Mutating a nanobody against a Jeotgalicoccus DUF1027 protein

The target was a DUF1027 domain-containing protein from Jeotgalicoccus: MITIDHMNFELVENYRDAFDEKVFIEKYSELLNKYDYIVGDVGYEKLRLAGFYKNSKRKVEPDKRVNAIEEYLNEYCNFGCAYFILRKVSKQELKEQAEKSVPEPTEEVNEEAGS

The starting binder was a 125-residue nanobody: DVQLVESGGGLVNPGGSLRLSCAASGRDIGDYPTGWFRQAPGKEREFVVAIGLTGRTFDAVSLEGRFTISRDNAKNTVYLQINSLRPEDTAVYYCASLRSEDGFISINVKYVAYWGQGTLVTVSS

The predicted pose of the binder on its target:
Amino acid sequence: MITIDHMNFELVENYRDAFDEKVFIEKYSELLNKYDYIVGDVGYEKLRLAGFYKNSKRKVEPDKRVNAIEEYLNEYCNFGCAYFILRKVSKQELKEQAEKSVPEPTEEVNEEAGS
Amino acid sequence: DVQLVESGGGLVNPGGSLRLSCAASGRDIGDYPTGWFRQAPGKEREFVVAIGLTGRTFDAVSLEGRFTISRDNAKNTVYLQINSLRPEDTAVYYCASLRSEDGFISINVKYVAYWGQGTLVTVSS
Repeated sequence: MITIDHMNFELVENYRDAFDEKVFIEKYSELLNKYDYIVGDVGYEKLRLAGFYKNSKRKVEPDKRVNAIEEYLNEYCNFGCAYFILRKVSKQELKEQAEKSVPEPTEEVNEEAGS
Repeated sequence: DVQLVESGGGLVNPGGSLRLSCAASGRDIGDYPTGWFRQAPGKEREFVVAIGLTGRTFDAVSLEGRFTISRDNAKNTVYLQINSLRPEDTAVYYCASLRSEDGFISINVKYVAYWGQGTLVTVSS
């Protein structure tokens, strides 16, 4: 869980260990506050951040929806570059997660960078 | 309310192919990881394959690539293509909406956010 500007983010994808919390916080802009998802890519030596809305959000441009992330990465991030995806988590969602008493996961599928 | 409804199960001959569907409502399947699990009679539910937000897929190594997941965001539907079917593939197949932990998709059955009701695949012997 990452916290910035009283917002909470869950790291949902971390391809090739792209996520560095210190670098993310340094690059973060208030212009990203409105998005539901933040994608970071580490192309040629520089972190870029982009915001996306959840797919159900009405009256937003299609290229700003989660479904557009794959195309965004293909166009702006040379194939195979490291990237991460953060999802904004509401305080209500955090409360609901804690109430479920879910055991810590012991099996994961995304542990190896895409070899 | 999130609902996942599997369909496409049935009786099939060994060596055949089958495509299962998972129609979602209450959330967009592109916003979260989705996976397929299966449970053979008398066995525990086991991971088969998953798809992430970018369309990358992750499969159980033991299944030798015979299982392919795909997604149609316009129909809010996830598919499982099963090829070269064997009698040991006989199971109830479940669609699942998954969670992530520290950038990894969790395949722990106790950590699954939502389950479908399952569809039975029977491979004749």

The site centered on target strands carrying V12, E13, Y15, Y37, Y83, I85 and R87, bordered by a basic loop around K54 and N55 and by helical residues including V66, I69 and E70. Initially, the nanobody's CDR1 met the loop, CDR2 lay across strands and helix, and CDR3 reached target V12 and the target's C-terminal tail.

All structures and binding effects here were computed and would need confirming by experiment. Numbering is sequential along each chain, not by an antibody scheme, and residues are the binder's unless marked as the target's. Each design was built from and compared with the working design, the best one so far.

Together, G30V, Y32D and S100G were predicted to be strongly unfavorable for binding. Y32 had rested against target R87, and S100 had hydrogen-bonded to the backbone of target V12, while G30 only grazed the surface. The variant could not be placed reliably, leaving its contacts and the responsible mutation unknown.

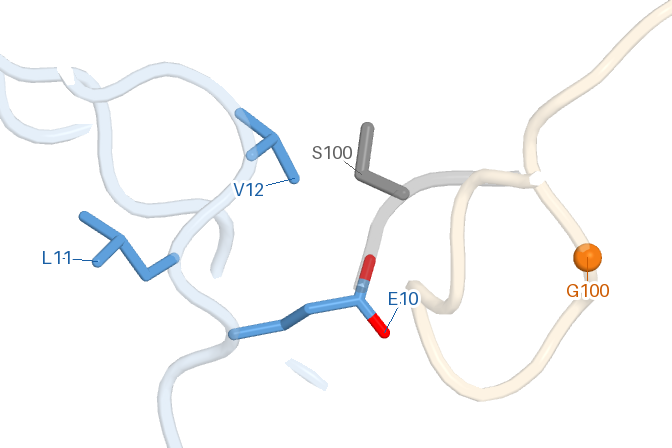
S100G laid onto the earlier pose, with the old side chain gray, the new one orange, and target E10, L11 and V12 blue. Each close-up shows one of several predicted models, with close polar atoms joined by dashes; a bond that most other predictions lack is treated as absent in the text.

The computed verdict on D31E, T54L and E101I was improved binding. The longer E31 kept its contact with target K54 and N55 and reached target Y37, V66 and R87. L54 traded threonine's hydrogen bond to target Y83 for packing against target I69, E70, Y83 and I85, a largely nonpolar patch that plausibly suited leucine. I101 still touched target P105. Elsewhere, R56 gained a salt bridge to target E13 and L53 lost contacts. All three mutations entered the working design, with their separate effects unresolved.

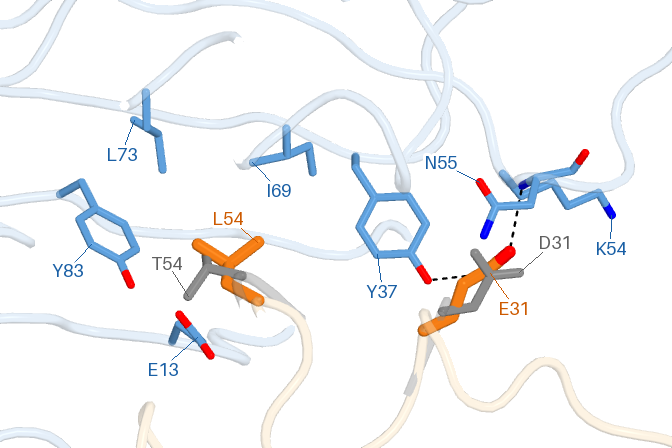
D31E and T54L, with target residues including Y37, N55, I69 and Y83.

Taken on its own, D28H appeared to disfavor predicted binding strongly. In CDR1, histidine lay against target N55 and S56 without aspartate's hydrogen bond to the former, and E31 lost its side-chain bond to target Y37. A small acidic residue may have suited this basic loop better.

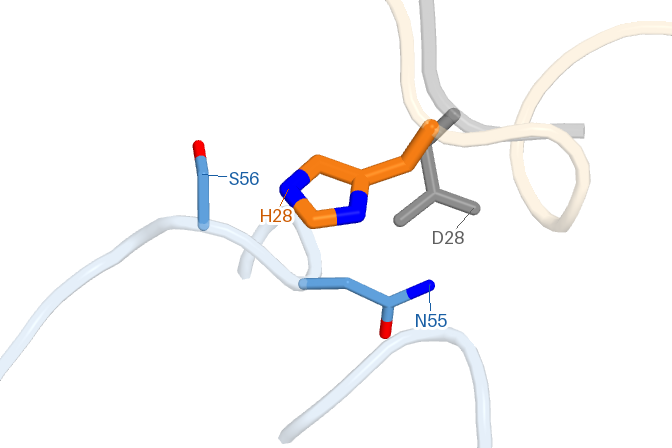
D28H beside target N55 and S56.

The S100E, G103L and Y111N variant's predicted affinity decreased sharply. In CDR3, E100 lost serine's bond to the backbone of target V12, L103 exchanged a backbone bond with target L11 for packing against target N14 and Y15, and N111 let go of the tail. The binder shifted, perhaps because the larger residues at 100 and 103 fitted poorly along the strand.

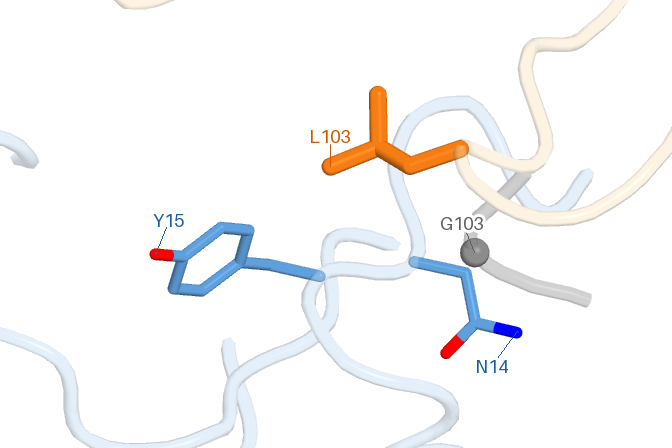
G103L near target N14 and Y15, with the old binder laid onto the new pose.

The combination of D28T, I105V and Y114Q was computed to be highly unfavorable for binding. D28 had bonded to target N55, I105 had paired backbones with target V109, and Y114 had brushed target K100. No dependable pose emerged. Another setback involving D28 was suggestive, but did not isolate it.

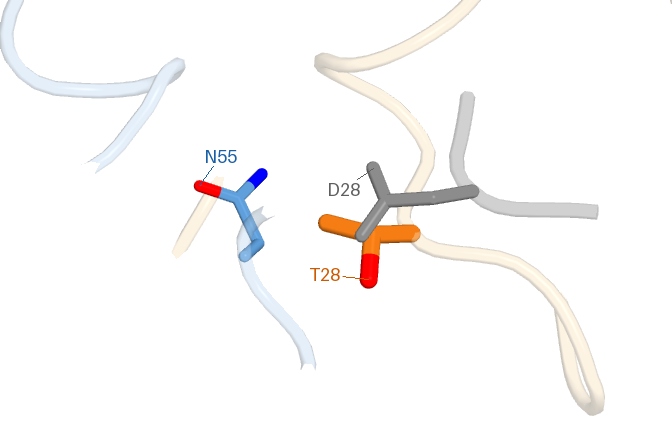
D28T beside target N55.

The modelled verdict on T57Q was essentially unchanged binding. This CDR2 threonine had only skimmed the end of the target's tail, and glutamine found no lasting partner. The working design kept T57.

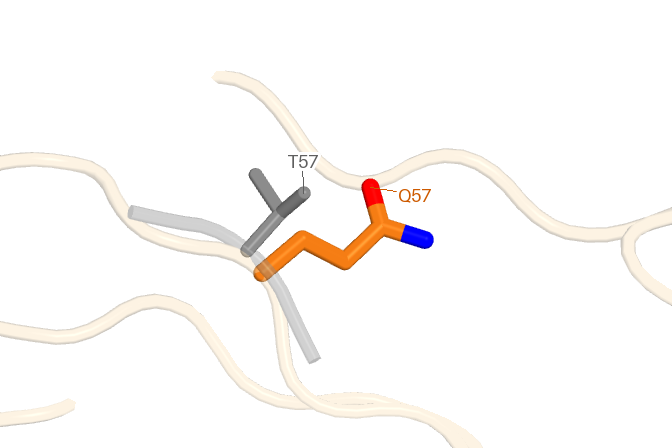
T57Q, with no target residue close enough to draw.

Taken as a set, E31Q, F58Y and R99F appeared to weaken predicted binding greatly. Q31 lost glutamate's charge and its side-chain bond to target Y37. In CDR2, Y58 left the tail and scarcely reached target E13, while in CDR3, F99 moved from target V102 to target Q97 and K100. S100 also lost its bond to target V12. Removing an acid beside the basic loop was one possible cause among several.

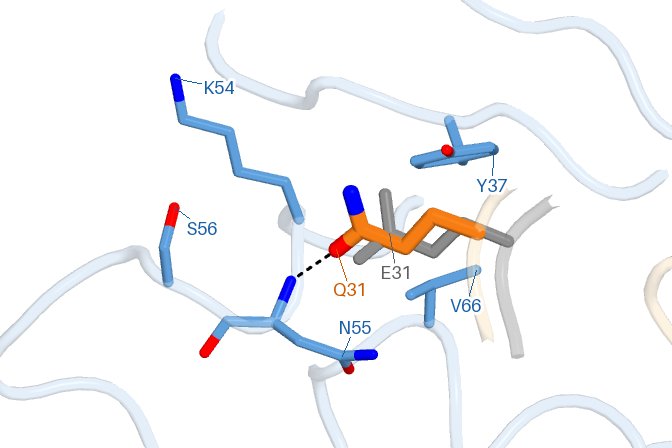
E31Q among target Y37, K54, N55, S56 and V66.

The T34N variant's predicted affinity increased. Neither residue at this CDR1 position held a steady contact with the target, so the effect was presumably indirect. The pose shifted, P33 settled against target V12, and L53 regained a backbone hydrogen bond to target E13. E31 now bonded to target Y37 through its backbone instead of its side chain. T34N was carried forward.

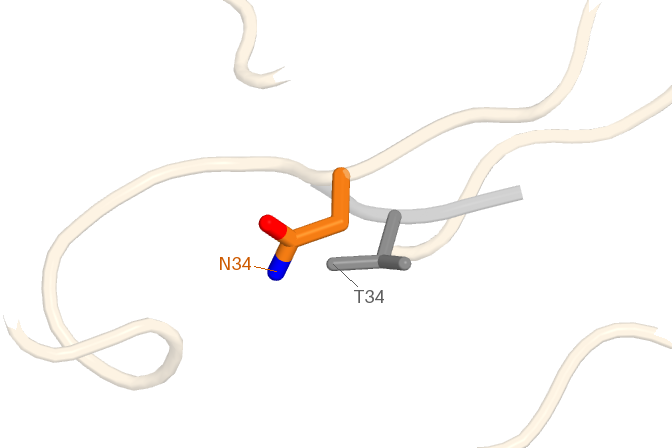
T34N, with no target residue within drawing distance.

Jointly, L53H, D59N and K110S were predicted to be very unfavorable for binding. Of the original residues, only L53 had steadily engaged the target, bonding to its E13 and leaning on its I85. A polar ring may have suited that spot poorly, but there was no trustworthy pose to check.

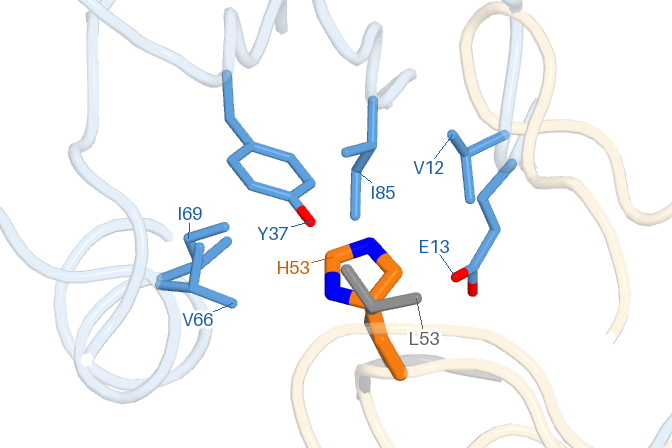
L53H laid onto the earlier pose, with target residues including E13, Y37 and I85.

The computed verdict on F58Y, I107E and N108Q was improved binding. F58 had by now no steady contact, whereas Y58 packed against target E13 and hydrogen-bonded to it, as a hydroxyl can with a carboxylate. CDR3 positions 107 and 108 had no lasting contacts before or after. In the shifted pose, L53 reached target Y37 and R56 bonded to target Y15, while CDR3 gave up some strand contacts. All three mutations were kept. Y58 offered the most direct explanation, though it was not isolated and had earlier appeared in a much poorer design.

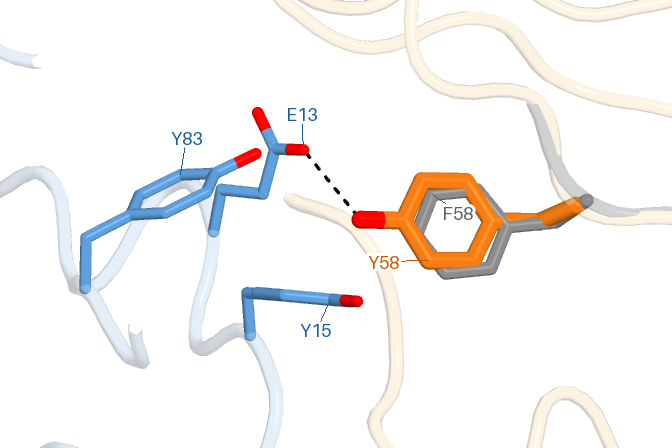
F58Y near target E13, Y15 and Y83, with the old binder laid onto the new pose.

Taken together, L53W, V109I and Y114Q appeared to disfavor modelled binding heavily. Tryptophan spread across target V12, I69, E70 and I85, but the binder moved, taking L54 off target I69 and S100 off target V12. Q114 only grazed target K100, where tyrosine had packed, and position 109 stayed out of contact. The bulky ring may have gained its contacts at its neighbors' expense.

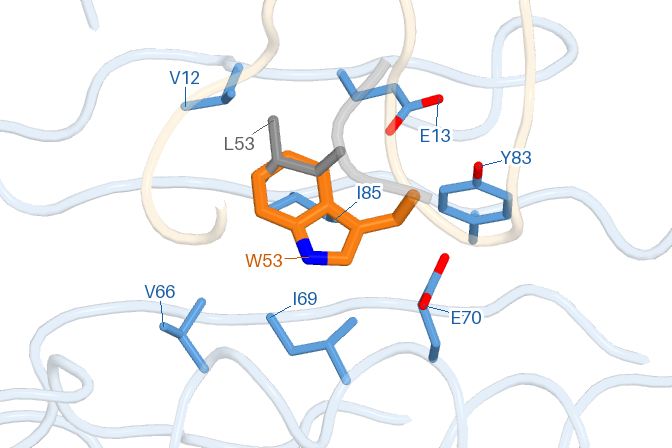
L53W, with target residues including V12, I69, E70 and I85.

The E31D, Y58I and I101S variant's predicted affinity decreased. D31 preserved glutamate's contacts and added a bond to target N55, and S101 retained the backbone pairing with target V12. I58, however, lost tyrosine's hold on target E13. That was a plausible cause, although the pose also changed and D28, L53 and R56 lost hydrogen bonds.

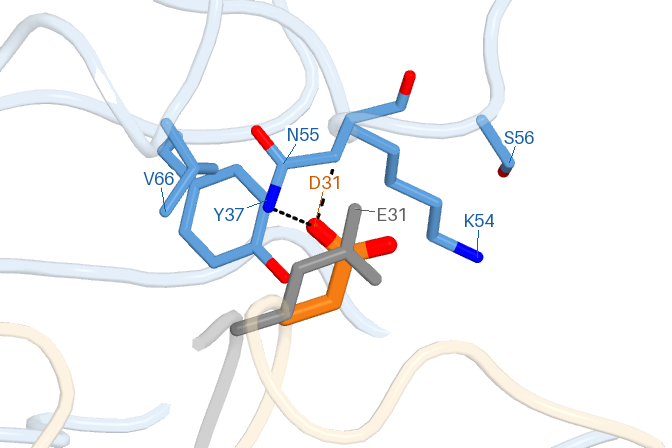
E31D among target Y37, K54, N55, S56 and V66.

The set Y32S, R99S and K110R was predicted to be strongly unfavorable for binding. S32 no longer reached target R87, and S99 gave up arginine's salt bridge to target E10 and packing against target Q97. R110 merely brushed the tail. The serines were probably too short to replace these contacts, though their effects could not be separated.

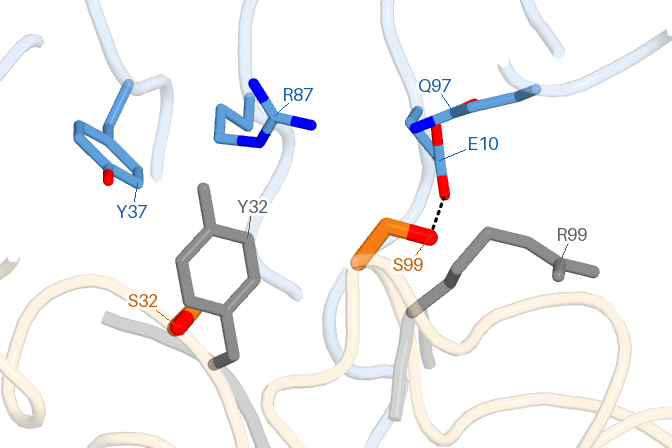
R99S and Y32S with target E10, Y37, R87 and Q97.

The modelled verdict on E31I was greatly reduced binding. Glutamate had lain against target K54 and N55 and bonded to the latter's backbone. Isoleucine kept only a glancing contact with target Y37, and the pose shifted. This single mutation suggested that a branched, nonpolar side chain was a poor partner for the polar, basic loop.

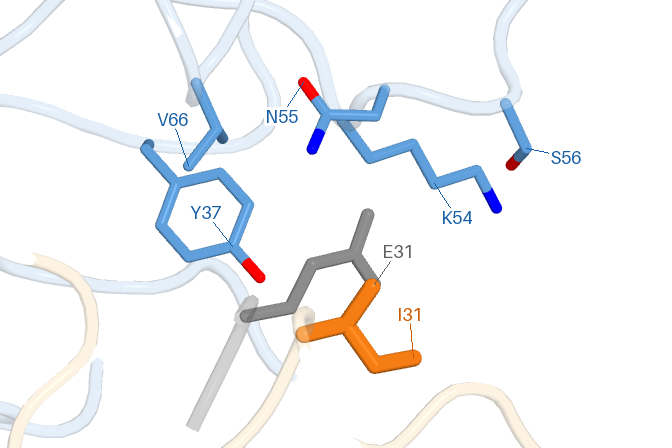
E31I among target Y37, K54, N55, S56 and V66.

Taken on its own, R56M appeared neutral for predicted binding. Methionine lost arginine's hydrogen bonds to target Y15 and Y83 but still lay against the former, so packing may have mattered more at this CDR2 position. The working design retained R56.

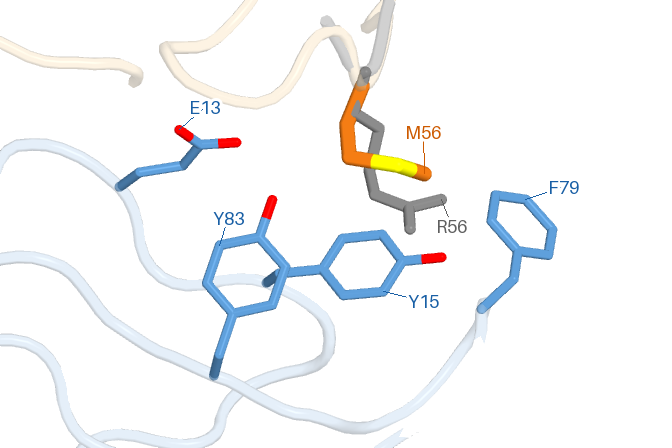
R56M with target E13, Y15, F79 and Y83.

The L53H, R56L and E107D variant's computed affinity fell steeply. H53 added a hydrogen bond to target E13 and touched target V12, but left target Y37, and Y58 stopped packing against target E13. L56 rested on target Y15 and Y83 without hydrogen bonds, and position 107 remained free. Since methionine had been tolerated at 56, histidine at 53 was the likelier liability.

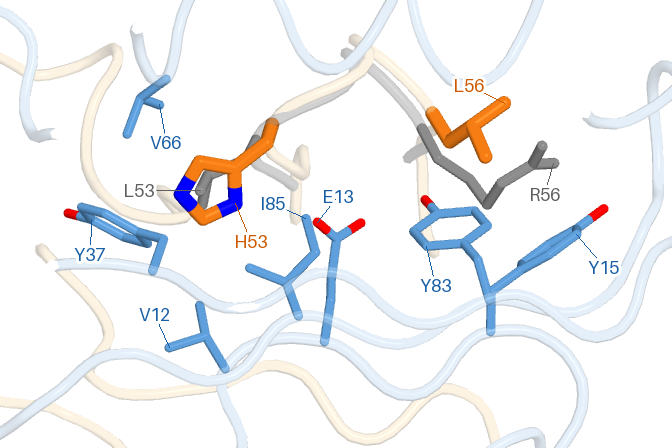
L53H and R56L, with target residues including E13, Y15, Y37 and Y83.

In combination, E31D, L54T and K110N were predicted to be about neutral for binding. D31 held the loop contacts, T54 exchanged leucine's broader packing for a hydrogen bond to target Y83, and position 110 stayed unengaged. In the shifted pose, L53 gained target V12 and V66, perhaps offsetting contacts lost by D28 and Y58. The starting residues at 31 and 54 thus seemed serviceable in this setting, but the working design was unchanged.

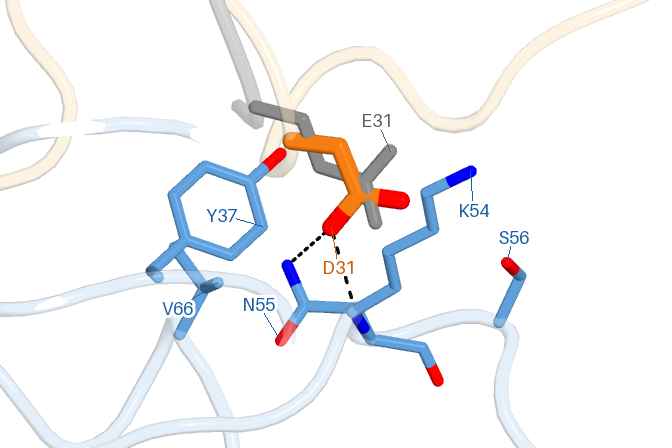
E31D with target Y37, K54, N55, S56 and V66.

The computed verdict on P33Y, L53A and L54G was much weaker binding. Y33 stayed against target V12 and added a bond to target E13, but A53 and G54 made only backbone hydrogen bonds. The binder shifted, and D28, E31 and Y32 all lost contacts. Stripping both leucines from the nonpolar patch probably contributed, though the larger residue at 33 may have too.

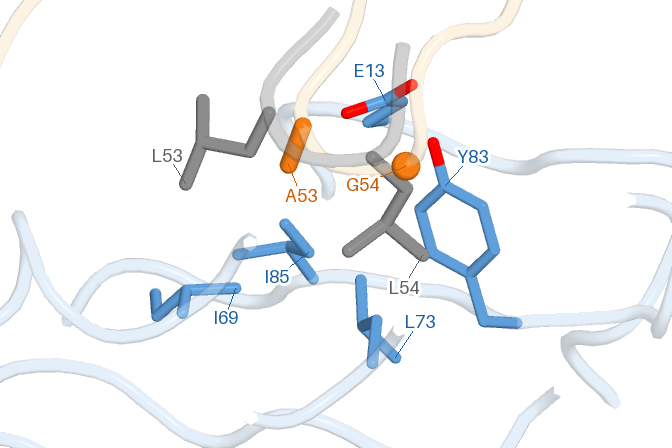
L53A and L54G near target E13, I69, L73, Y83 and I85, with the old binder laid onto the new pose.

By itself, G103S appeared to leave predicted binding about the same. This CDR3 position no longer had a steady target contact, and serine made none. The mutation was not kept.

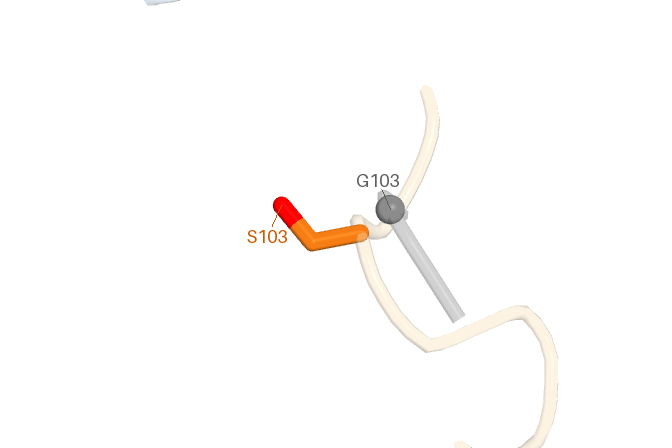
G103S, with no target residue near enough to show.

The best design overall carried D31E, T34N, T54L, F58Y, E101I, I107E and N108Q. Its interface was modelled with confidence, and it was predicted to bind far better than the start.

Its sequence was: DVQLVESGGGLVNPGGSLRLSCAASGRDIGEYPNGWFRQAPGKEREFVVAIGLLGRTYDAVSLEGRFTISRDNAKNTVYLQINSLRPEDTAVYYCASLRSIDGFISEQVKYVAYWGQGTLVTVSS

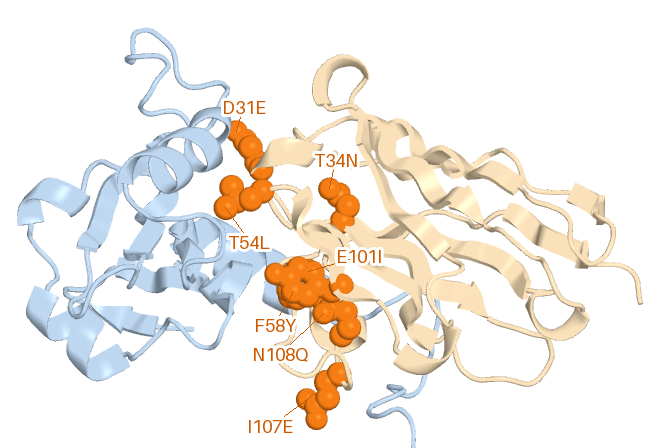
The final complex, with the target pale blue, the binder pale orange, and side chains that differ from the start as orange spheres.

In CDR1, the predictions favored acidic residues facing the target's basic loop, aspartate at 28 and glutamate or aspartate at 31. They also favored Y32 against target R87 and, apparently indirectly, asparagine at 34. In CDR2, they favored leucine at 53 against target Y37 and I85, leucine or threonine at 54 beside target Y83, a long side chain at 56 against target Y15, and tyrosine at 58 bonding to target E13. In CDR3, the preferred arrangement paired R99 with target E10 and set a small S100 and the backbone of residue 101 against target V12.

The clearest things to avoid, each predicted from a single mutation, were histidine at 28 and isoleucine at 31. With less certainty, because the mutations came in groups, the predictions also argued against removing the charge at 31, placing a polar or oversized ring at 53, shrinking 53 and 54 together, and shortening the side chains at 32, 58 or 99.